# A nanobody against an anti-sigma factor antagonist, swap by swap

The surface covered by this nanobody consisted of a beta strand, the face of a neighboring helix and nearby loops on an anti-sigma factor antagonist from Micromonospora. All structures and outcomes here were predicted rather than measured, and real binding may differ.

Target sequence: MHTKPGQLLSTSVADLRITLTNIGGHLLRVSVAGEVDFATSDELRAALDAVLADLTGTPVEVDLAEVPFLDSSGVHALLDAYAGAADRDCRLVVANAQPVVRRVLEITGVLALLGLAPAGR

Starting nanobody: QVQLVESGGGLVRPGGSLRLSCAASGSIFIKYAMGWYRQAPGKQRELVARIDRAGSTEYADSVKGRFTISRDNAKNAVYLQMNSLKPEDTAVYYCNAQREVGAIIDYWGQGTQVTVSS

Predicted complex (target, then binder):
């Protein structure tokens, strides 16, 4: 099987893709694509750690719009990333969770911790 | 601050040359493979050239022999020298930094327009 030159995506077998976008110079959006479960949660944590290692004091938004499934291992990866961000003075929030994923985050109580803070905190 | 900043785009006649530049923060530069992608209107974004941390290069077939990617570690910059430009090279050119740590991580620049027209 031939891999064409010019493919946007790597030919390696990575299950998650992470896209970083600098929003207005004051927010880093980390867009996650793929399912987050036992098989991929370590990849998510490693990617978030790698991103956070380059930051100090930068707000981080983990965009879950392209995450169709996230289980308890994904919740743990997000919590570990939240703690790691705090060590670097970076506020980490999640956004755009699909209904199924949002429910998981709500039931576990994690959405209250990781959701966007109301104005006037 | 983590940023990729492209420059060097513009309007050029067929057969002309342009040099694109992309400046990156030092931590991105030493950890990521760097590359150039392009997107013409109505088409998918495609790889143009890539250079990894060791300096190994990869080119799209359509640009081999005409385009050269290089990196300057002292300036944390990557360049795309574009010679013998053709109208079909017209596109927005994006700098990309890519790293695999299990997941694939992509940083994208905002893009710079290259227009090849008489």

Numbering is sequential along each chain and follows no antibody scheme. In the starting model, the binder's third variable loop, CDR3, paired with the target strand through backbone hydrogen bonds: I104 with target L16 and I18, and D106 with target I18 and L20. Binder I105 rested against target I18, L20 and A47, while binder D106 and K31 formed salt bridges with target R17 and D54, respectively.

## S27L, R50M and I105V

Together, S27L, R50M and I105V were predicted to impair binding severely, and the mutant could not be placed reliably on the target. Binder S27 had hydrogen-bonded to target D54, which a leucine side chain cannot do, and valine offered less bulk for the hydrophobic patch under I105. R50 had no lasting contact. No single swap could be blamed.

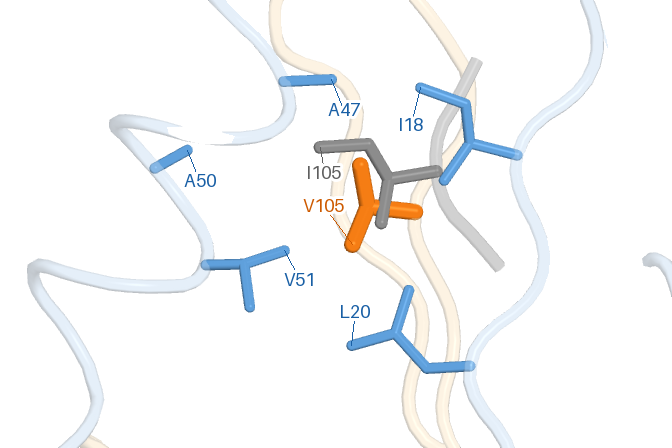
I105V near target I18, L20 and A47, with the old side chain gray, the new one orange and target residues blue. Only one of the repeated predictions is pictured each time, with dashes for its possible hydrogen bonds; only those that persist from model to model count as bonds in the text.

## A54G, Q98D, I104Y and D106E

The mutant carrying A54G, Q98D, I104Y and D106E outperformed the start in silico and became the best design so far. Binder Y104 kept the backbone pairing and the contact with target R17, and also reached target K4. That lysine formed a salt bridge with binder D98 and met binder Y37 and N96. The longer E106 preserved the bridge to target R17 and added contact with target T19.

Position 54 stayed off the interface, and binder S27 lost its hydrogen bond. The added contacts plausibly explained the gain, although no swap was isolated. All four were carried forward.

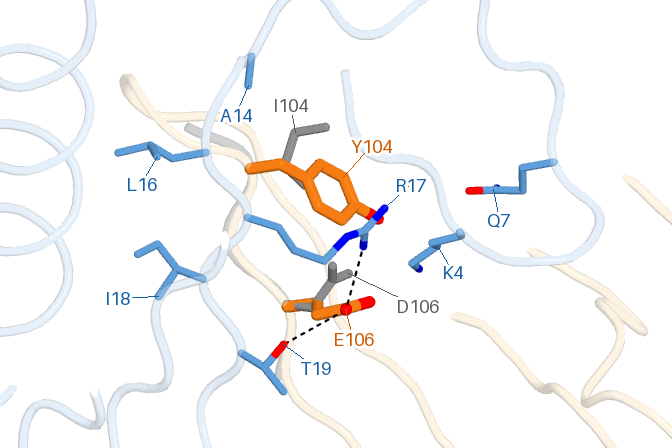
I104Y and D106E with target K4, L16, R17, I18 and T19.

## I105W, E106F and Y107F

With I105W, E106F and Y107F, the modelled interaction got much weaker. No dependable complex emerged. Tryptophan may have been too large for the space around target I18, L20 and A47, and F106 could not form a salt bridge with target R17. Y107F removed only a hydroxyl from a residue that had touched target L20.

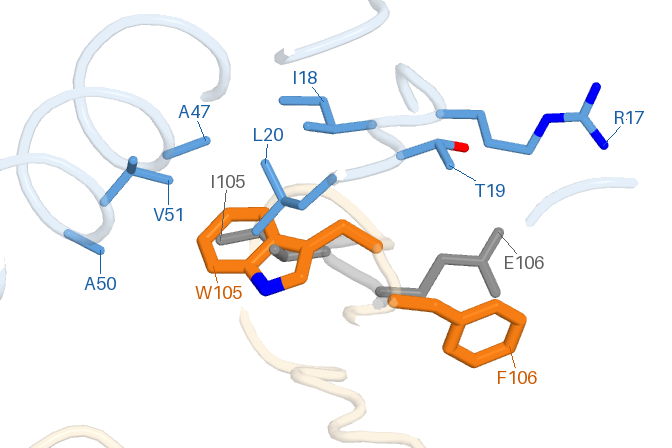
I105W and E106F beside target R17, I18, L20 and A47.

## E100G, G102P and Y107N

Combining E100G, G102P and Y107N was predicted to be very harmful and left the binder's position uncertain. Binder E100 had hydrogen-bonded to target S12 and the backbone of target A14, and glycine removed its side chain. Proline may have restricted a loop shape that G102 allowed, while polar asparagine was probably a poor partner for target L20.

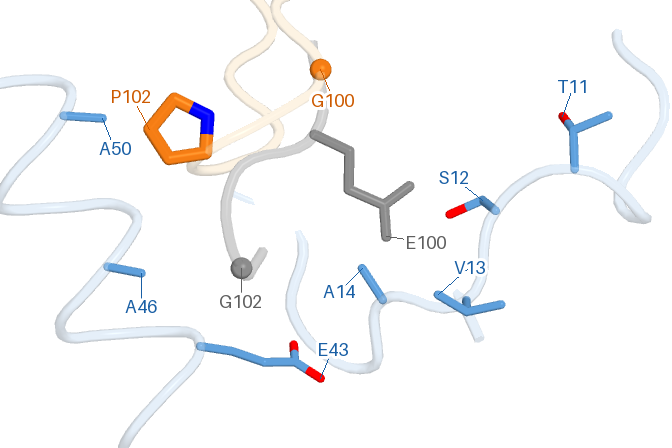
E100G and G102P overlaid on the earlier design's pose, near target S12, A14, E43 and A46.

## I28W, G102L and Y104F

The I28W, G102L and Y104F mutant underperformed badly in silico, with no trustworthy placement. Binder I28 had only grazed target D54, as G102 had target A14, E43 and A46, but light contact need not mean room for a larger residue. F104 kept the ring and lost the hydroxyl. Its effect could not be separated from the added bulk elsewhere.

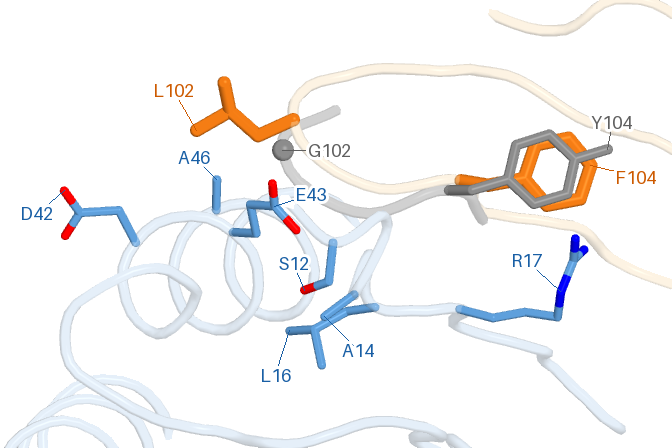
Y104F and G102L among target A14, R17, E43 and A46.

## R50T, I105W and E106F

R50T, I105W and E106F were predicted to weaken binding greatly, and the complex was again unresolved. Binder R50 had sat near the similarly charged target K4, but any relief from removing it did not rescue the mutant. The recurrence of I105W and E106F cast suspicion on that pair, perhaps through crowding and the loss of the bridge to target R17.

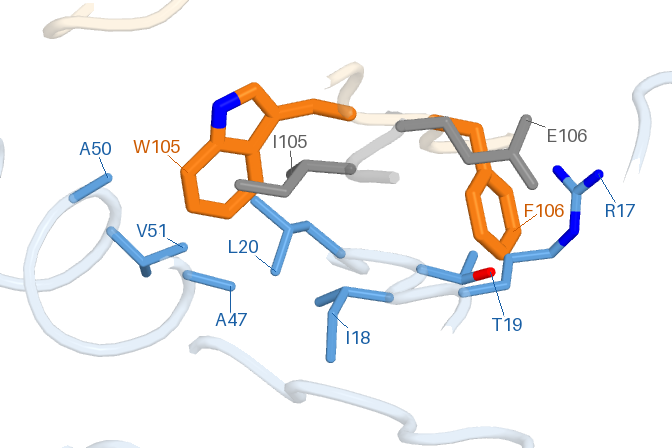
E106F and I105W overlaid on the earlier design's pose, with target R17, I18, L20 and A47.

## Y104L

On its own, Y104L was predicted to impair binding. Leucine retained the backbone bonds and the contact with target R17 but no longer reached target K4, which also lost binder Y37, N96 and D98. The broad tyrosine ring may have helped hold the lysine among those partners.

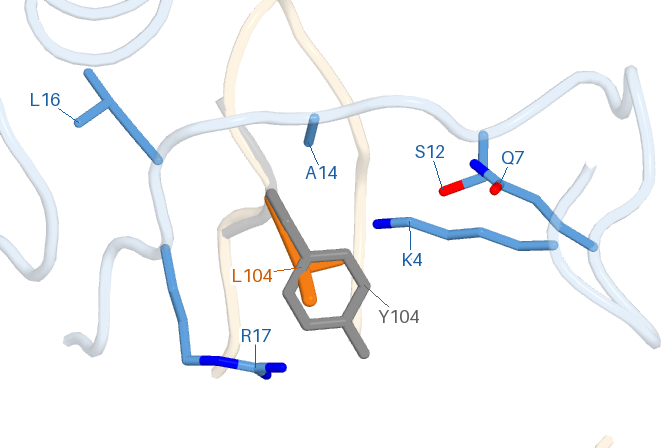
Y104L beside target K4, L16 and R17.

## D98Y, E100D, G102I and Y104H

After D98Y, E100D, G102I and Y104H, the modelled interaction became far weaker. Without a reliable structure, only the old contacts offered clues. D98Y removed the charge paired with target K4, E100D shortened the reach toward target S12 and A14, G102I added bulk near the helix, and Y104H shrank the ring that had met target K4 and R17.

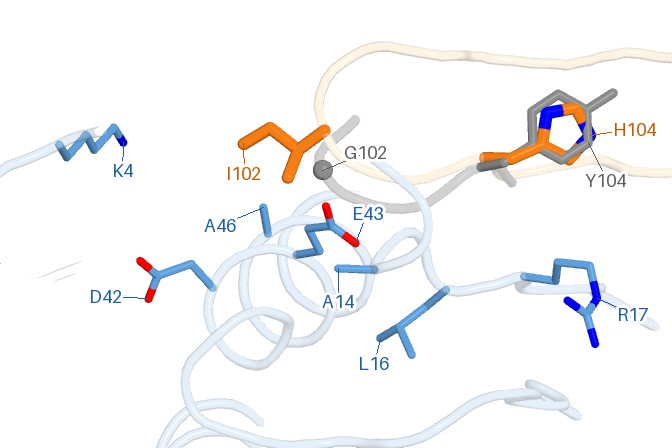
Y104H and G102I with target K4, R17, E43 and A46.

## N96S, D98E, E100M and A103D

The swaps N96S, D98E, E100M and A103D were predicted to be strongly harmful and yielded no convincing complex. The first two altered partners of target K4, and methionine was ill suited to hydrogen-bond with target S12. Binder A103 had nestled against target L16, I18 and E43, so aspartate there may have faced both greasy neighbors and a like charge.

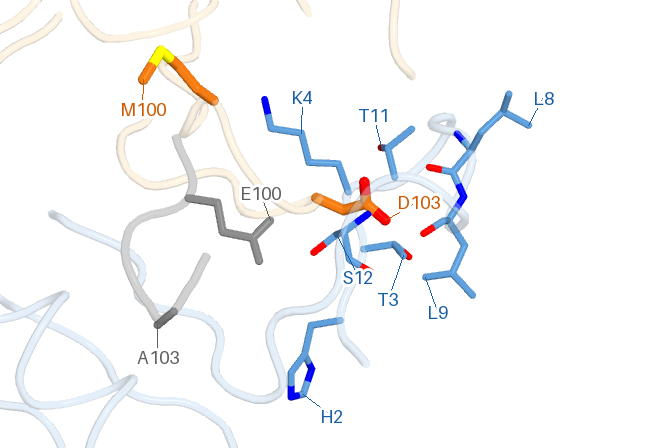
A103D and E100M overlaid on the earlier design's pose, near target K4, L9, T11 and S12.

## Y104V

Y104V alone was predicted to weaken binding sharply. Valine kept the backbone bond to target I18 but lost that to target L16, along with contact with target K4 and R17. Binder Y37, N96 and D98 also let go of the lysine. Valine was probably too short to cover this site.

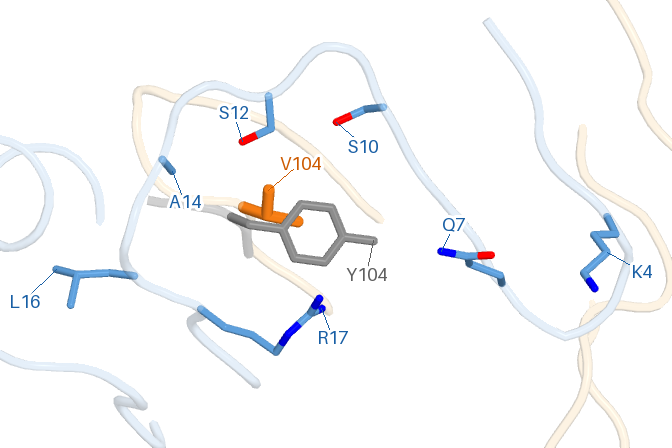
Y104V near target K4, L16 and R17.

## Y107L

Y107L was predicted to improve binding and was carried forward in the best design so far. Leucine lay against target L20 as tyrosine had, and binder V2 gained contact with target L28. Meanwhile, binder N96 lost its bond to target K4, and A103 its contact with target I18. A compact aliphatic side chain may have let the binder settle better against the target's leucines.

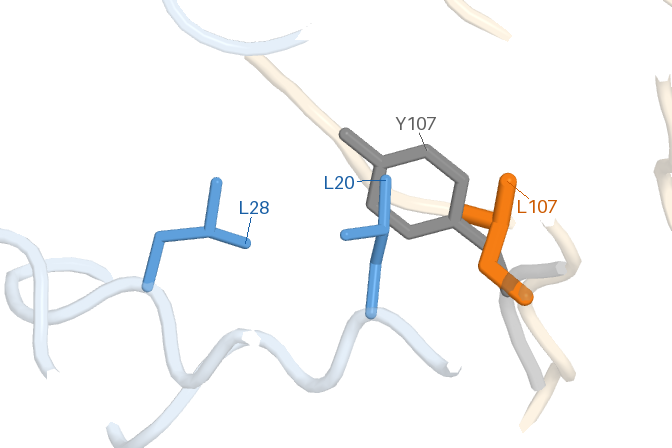
Y107L with target L20 and L28.

## I30R

The I30R mutant underperformed the best design so far by a wide margin in silico. Neither residue made a lasting target contact, yet the binder shifted. Its V2 left target L28 and its E100 left target A14, while S27 regained its bond to target D54 and Y104 met target H2. Local contacts did not explain the shift.

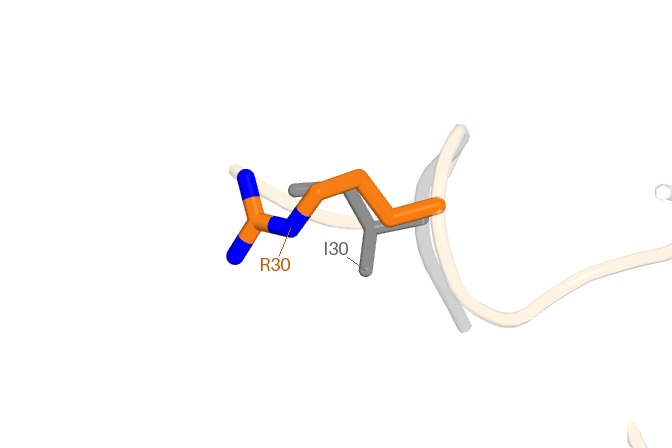
I30R, with no target residue near enough to be drawn.

## Y104E

With Y104E, the modelled interaction got far weaker, and no arrangement could be trusted. Tyrosine had leaned on target R17, so glutamate might have seemed a natural partner. The result suggested that a broad side chain against the arginine mattered more here than an opposite charge.

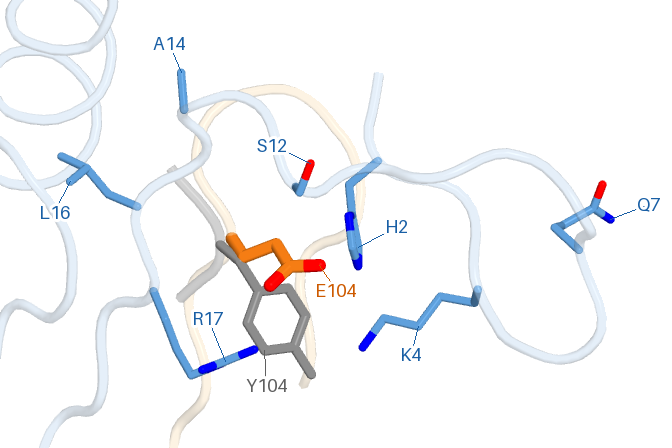
Y104E among target K4, S12, L16 and R17.

## G102E

G102E was predicted to be harmful. Glycine had only brushed target A14 and E43, whereas glutamate pressed against target E43 and A46. The extra contact probably came at a price, either from bringing acids together or from losing glycine's backbone freedom.

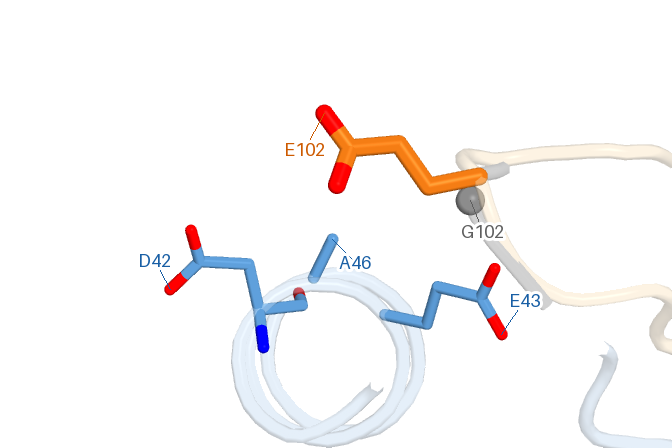
G102E beside target D42, E43 and A46.

## Y59Q, Y104R and I105T

Y59Q, Y104R and I105T together were predicted to impair binding heavily, leaving the binder without a credible placement. Binder Y59 had been off the interface. The likelier causes were a positive charge introduced beside target R17 and a small, polar threonine facing target I18, L20 and A47.

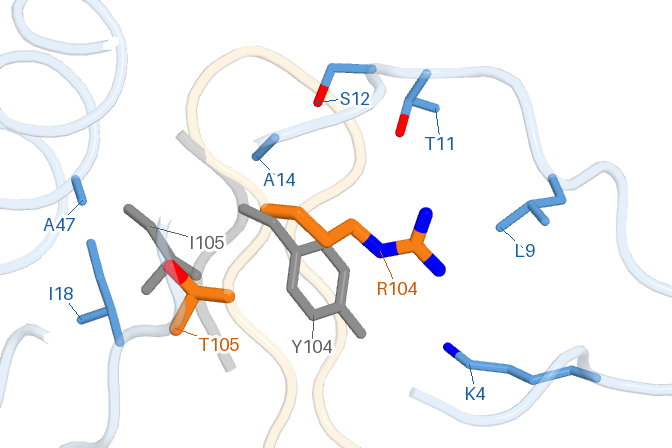
Y104R and I105T with target S12, A14, I18 and A47.

## E58F, Y104Q and E106W

The mutant with E58F, Y104Q and E106W underperformed in silico. Binder W106 kept its backbone bonds and touched target R17, but lost the salt bridge and the contact with target T19. Q104 retained only the backbone bond to target I18, and position 58 traded target L9 for P5. Binder V2 and E100 also parted from target L28 and A14, respectively. Any of these losses could have contributed.

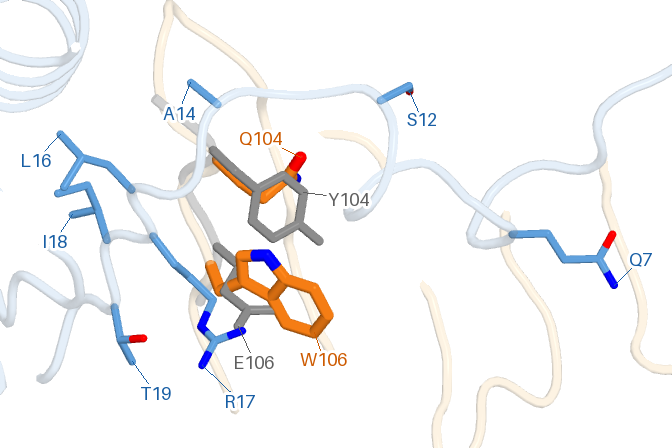
E106W and Y104Q along target L16, R17, I18 and T19.

## F29Y, I30R and V101I

F29Y, I30R and V101I were predicted to strengthen binding, and all three were kept. Positions 29 and 30 had no stable target contact before or after. Binder V101 had rested on target A46 and A50, while I101 only skimmed those residues and target A47. Binder Y37 gained target L9, but E100 lost target A14 and A103 lost target E43.

These contacts did not clearly explain the gain. I30R alone had been predicted to be very harmful, so its companions apparently offset or altered its effect.

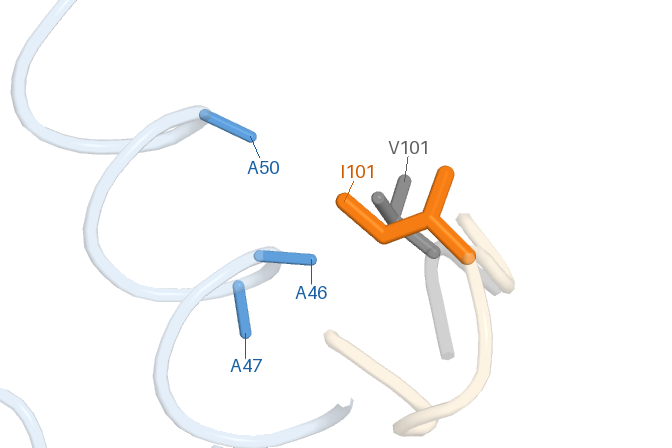
V101I near target A46, A47 and A50.

## The final design

That last mutant was the best overall, with far stronger predicted binding than the start. It carried F29Y, I30R, A54G, Q98D, V101I, I104Y, D106E and Y107L.

Final sequence: QVQLVESGGGLVRPGGSLRLSCAASGSIYRKYAMGWYRQAPGKQRELVARIDRGGSTEYADSVKGRFTISRDNAKNAVYLQMNSLKPEDTAVYYCNADREIGAYIELWGQGTQVTVSS

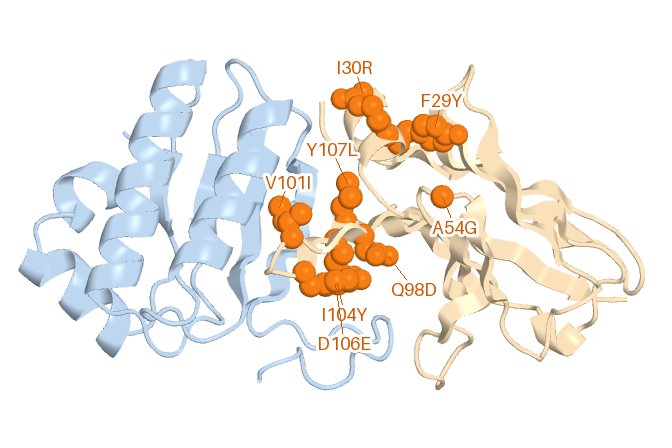
The final complex, with the target pale blue, the binder pale orange and side chains that differ from the start as orange spheres.

## What this target wanted from a binder

The predictions favored a CDR3 whose backbone paired with target L16, I18 and L20. Along it, they favored tyrosine at 104 against target R17, isoleucine at 105 between strand and helix, glutamate at 106 to bridge to target R17, and leucine at 107 against target L20. Single swaps supported the choices at 104 and 107, whereas 105 and 106 were changed only in combinations.

Around this core, binder V2 met target L20 and L28, K31 paired with target D54, E100 bonded to target S12, and Y37 and R45 lay against target L9. The contacts with target K4 did not persist in the final model.

The predictions disfavored leucine at 104, valine or glutamate there even more, and glutamate in place of G102. With less certainty, they also argued against making 105 smaller, polar or much larger, and against trading the acid at 106 for an aromatic ring.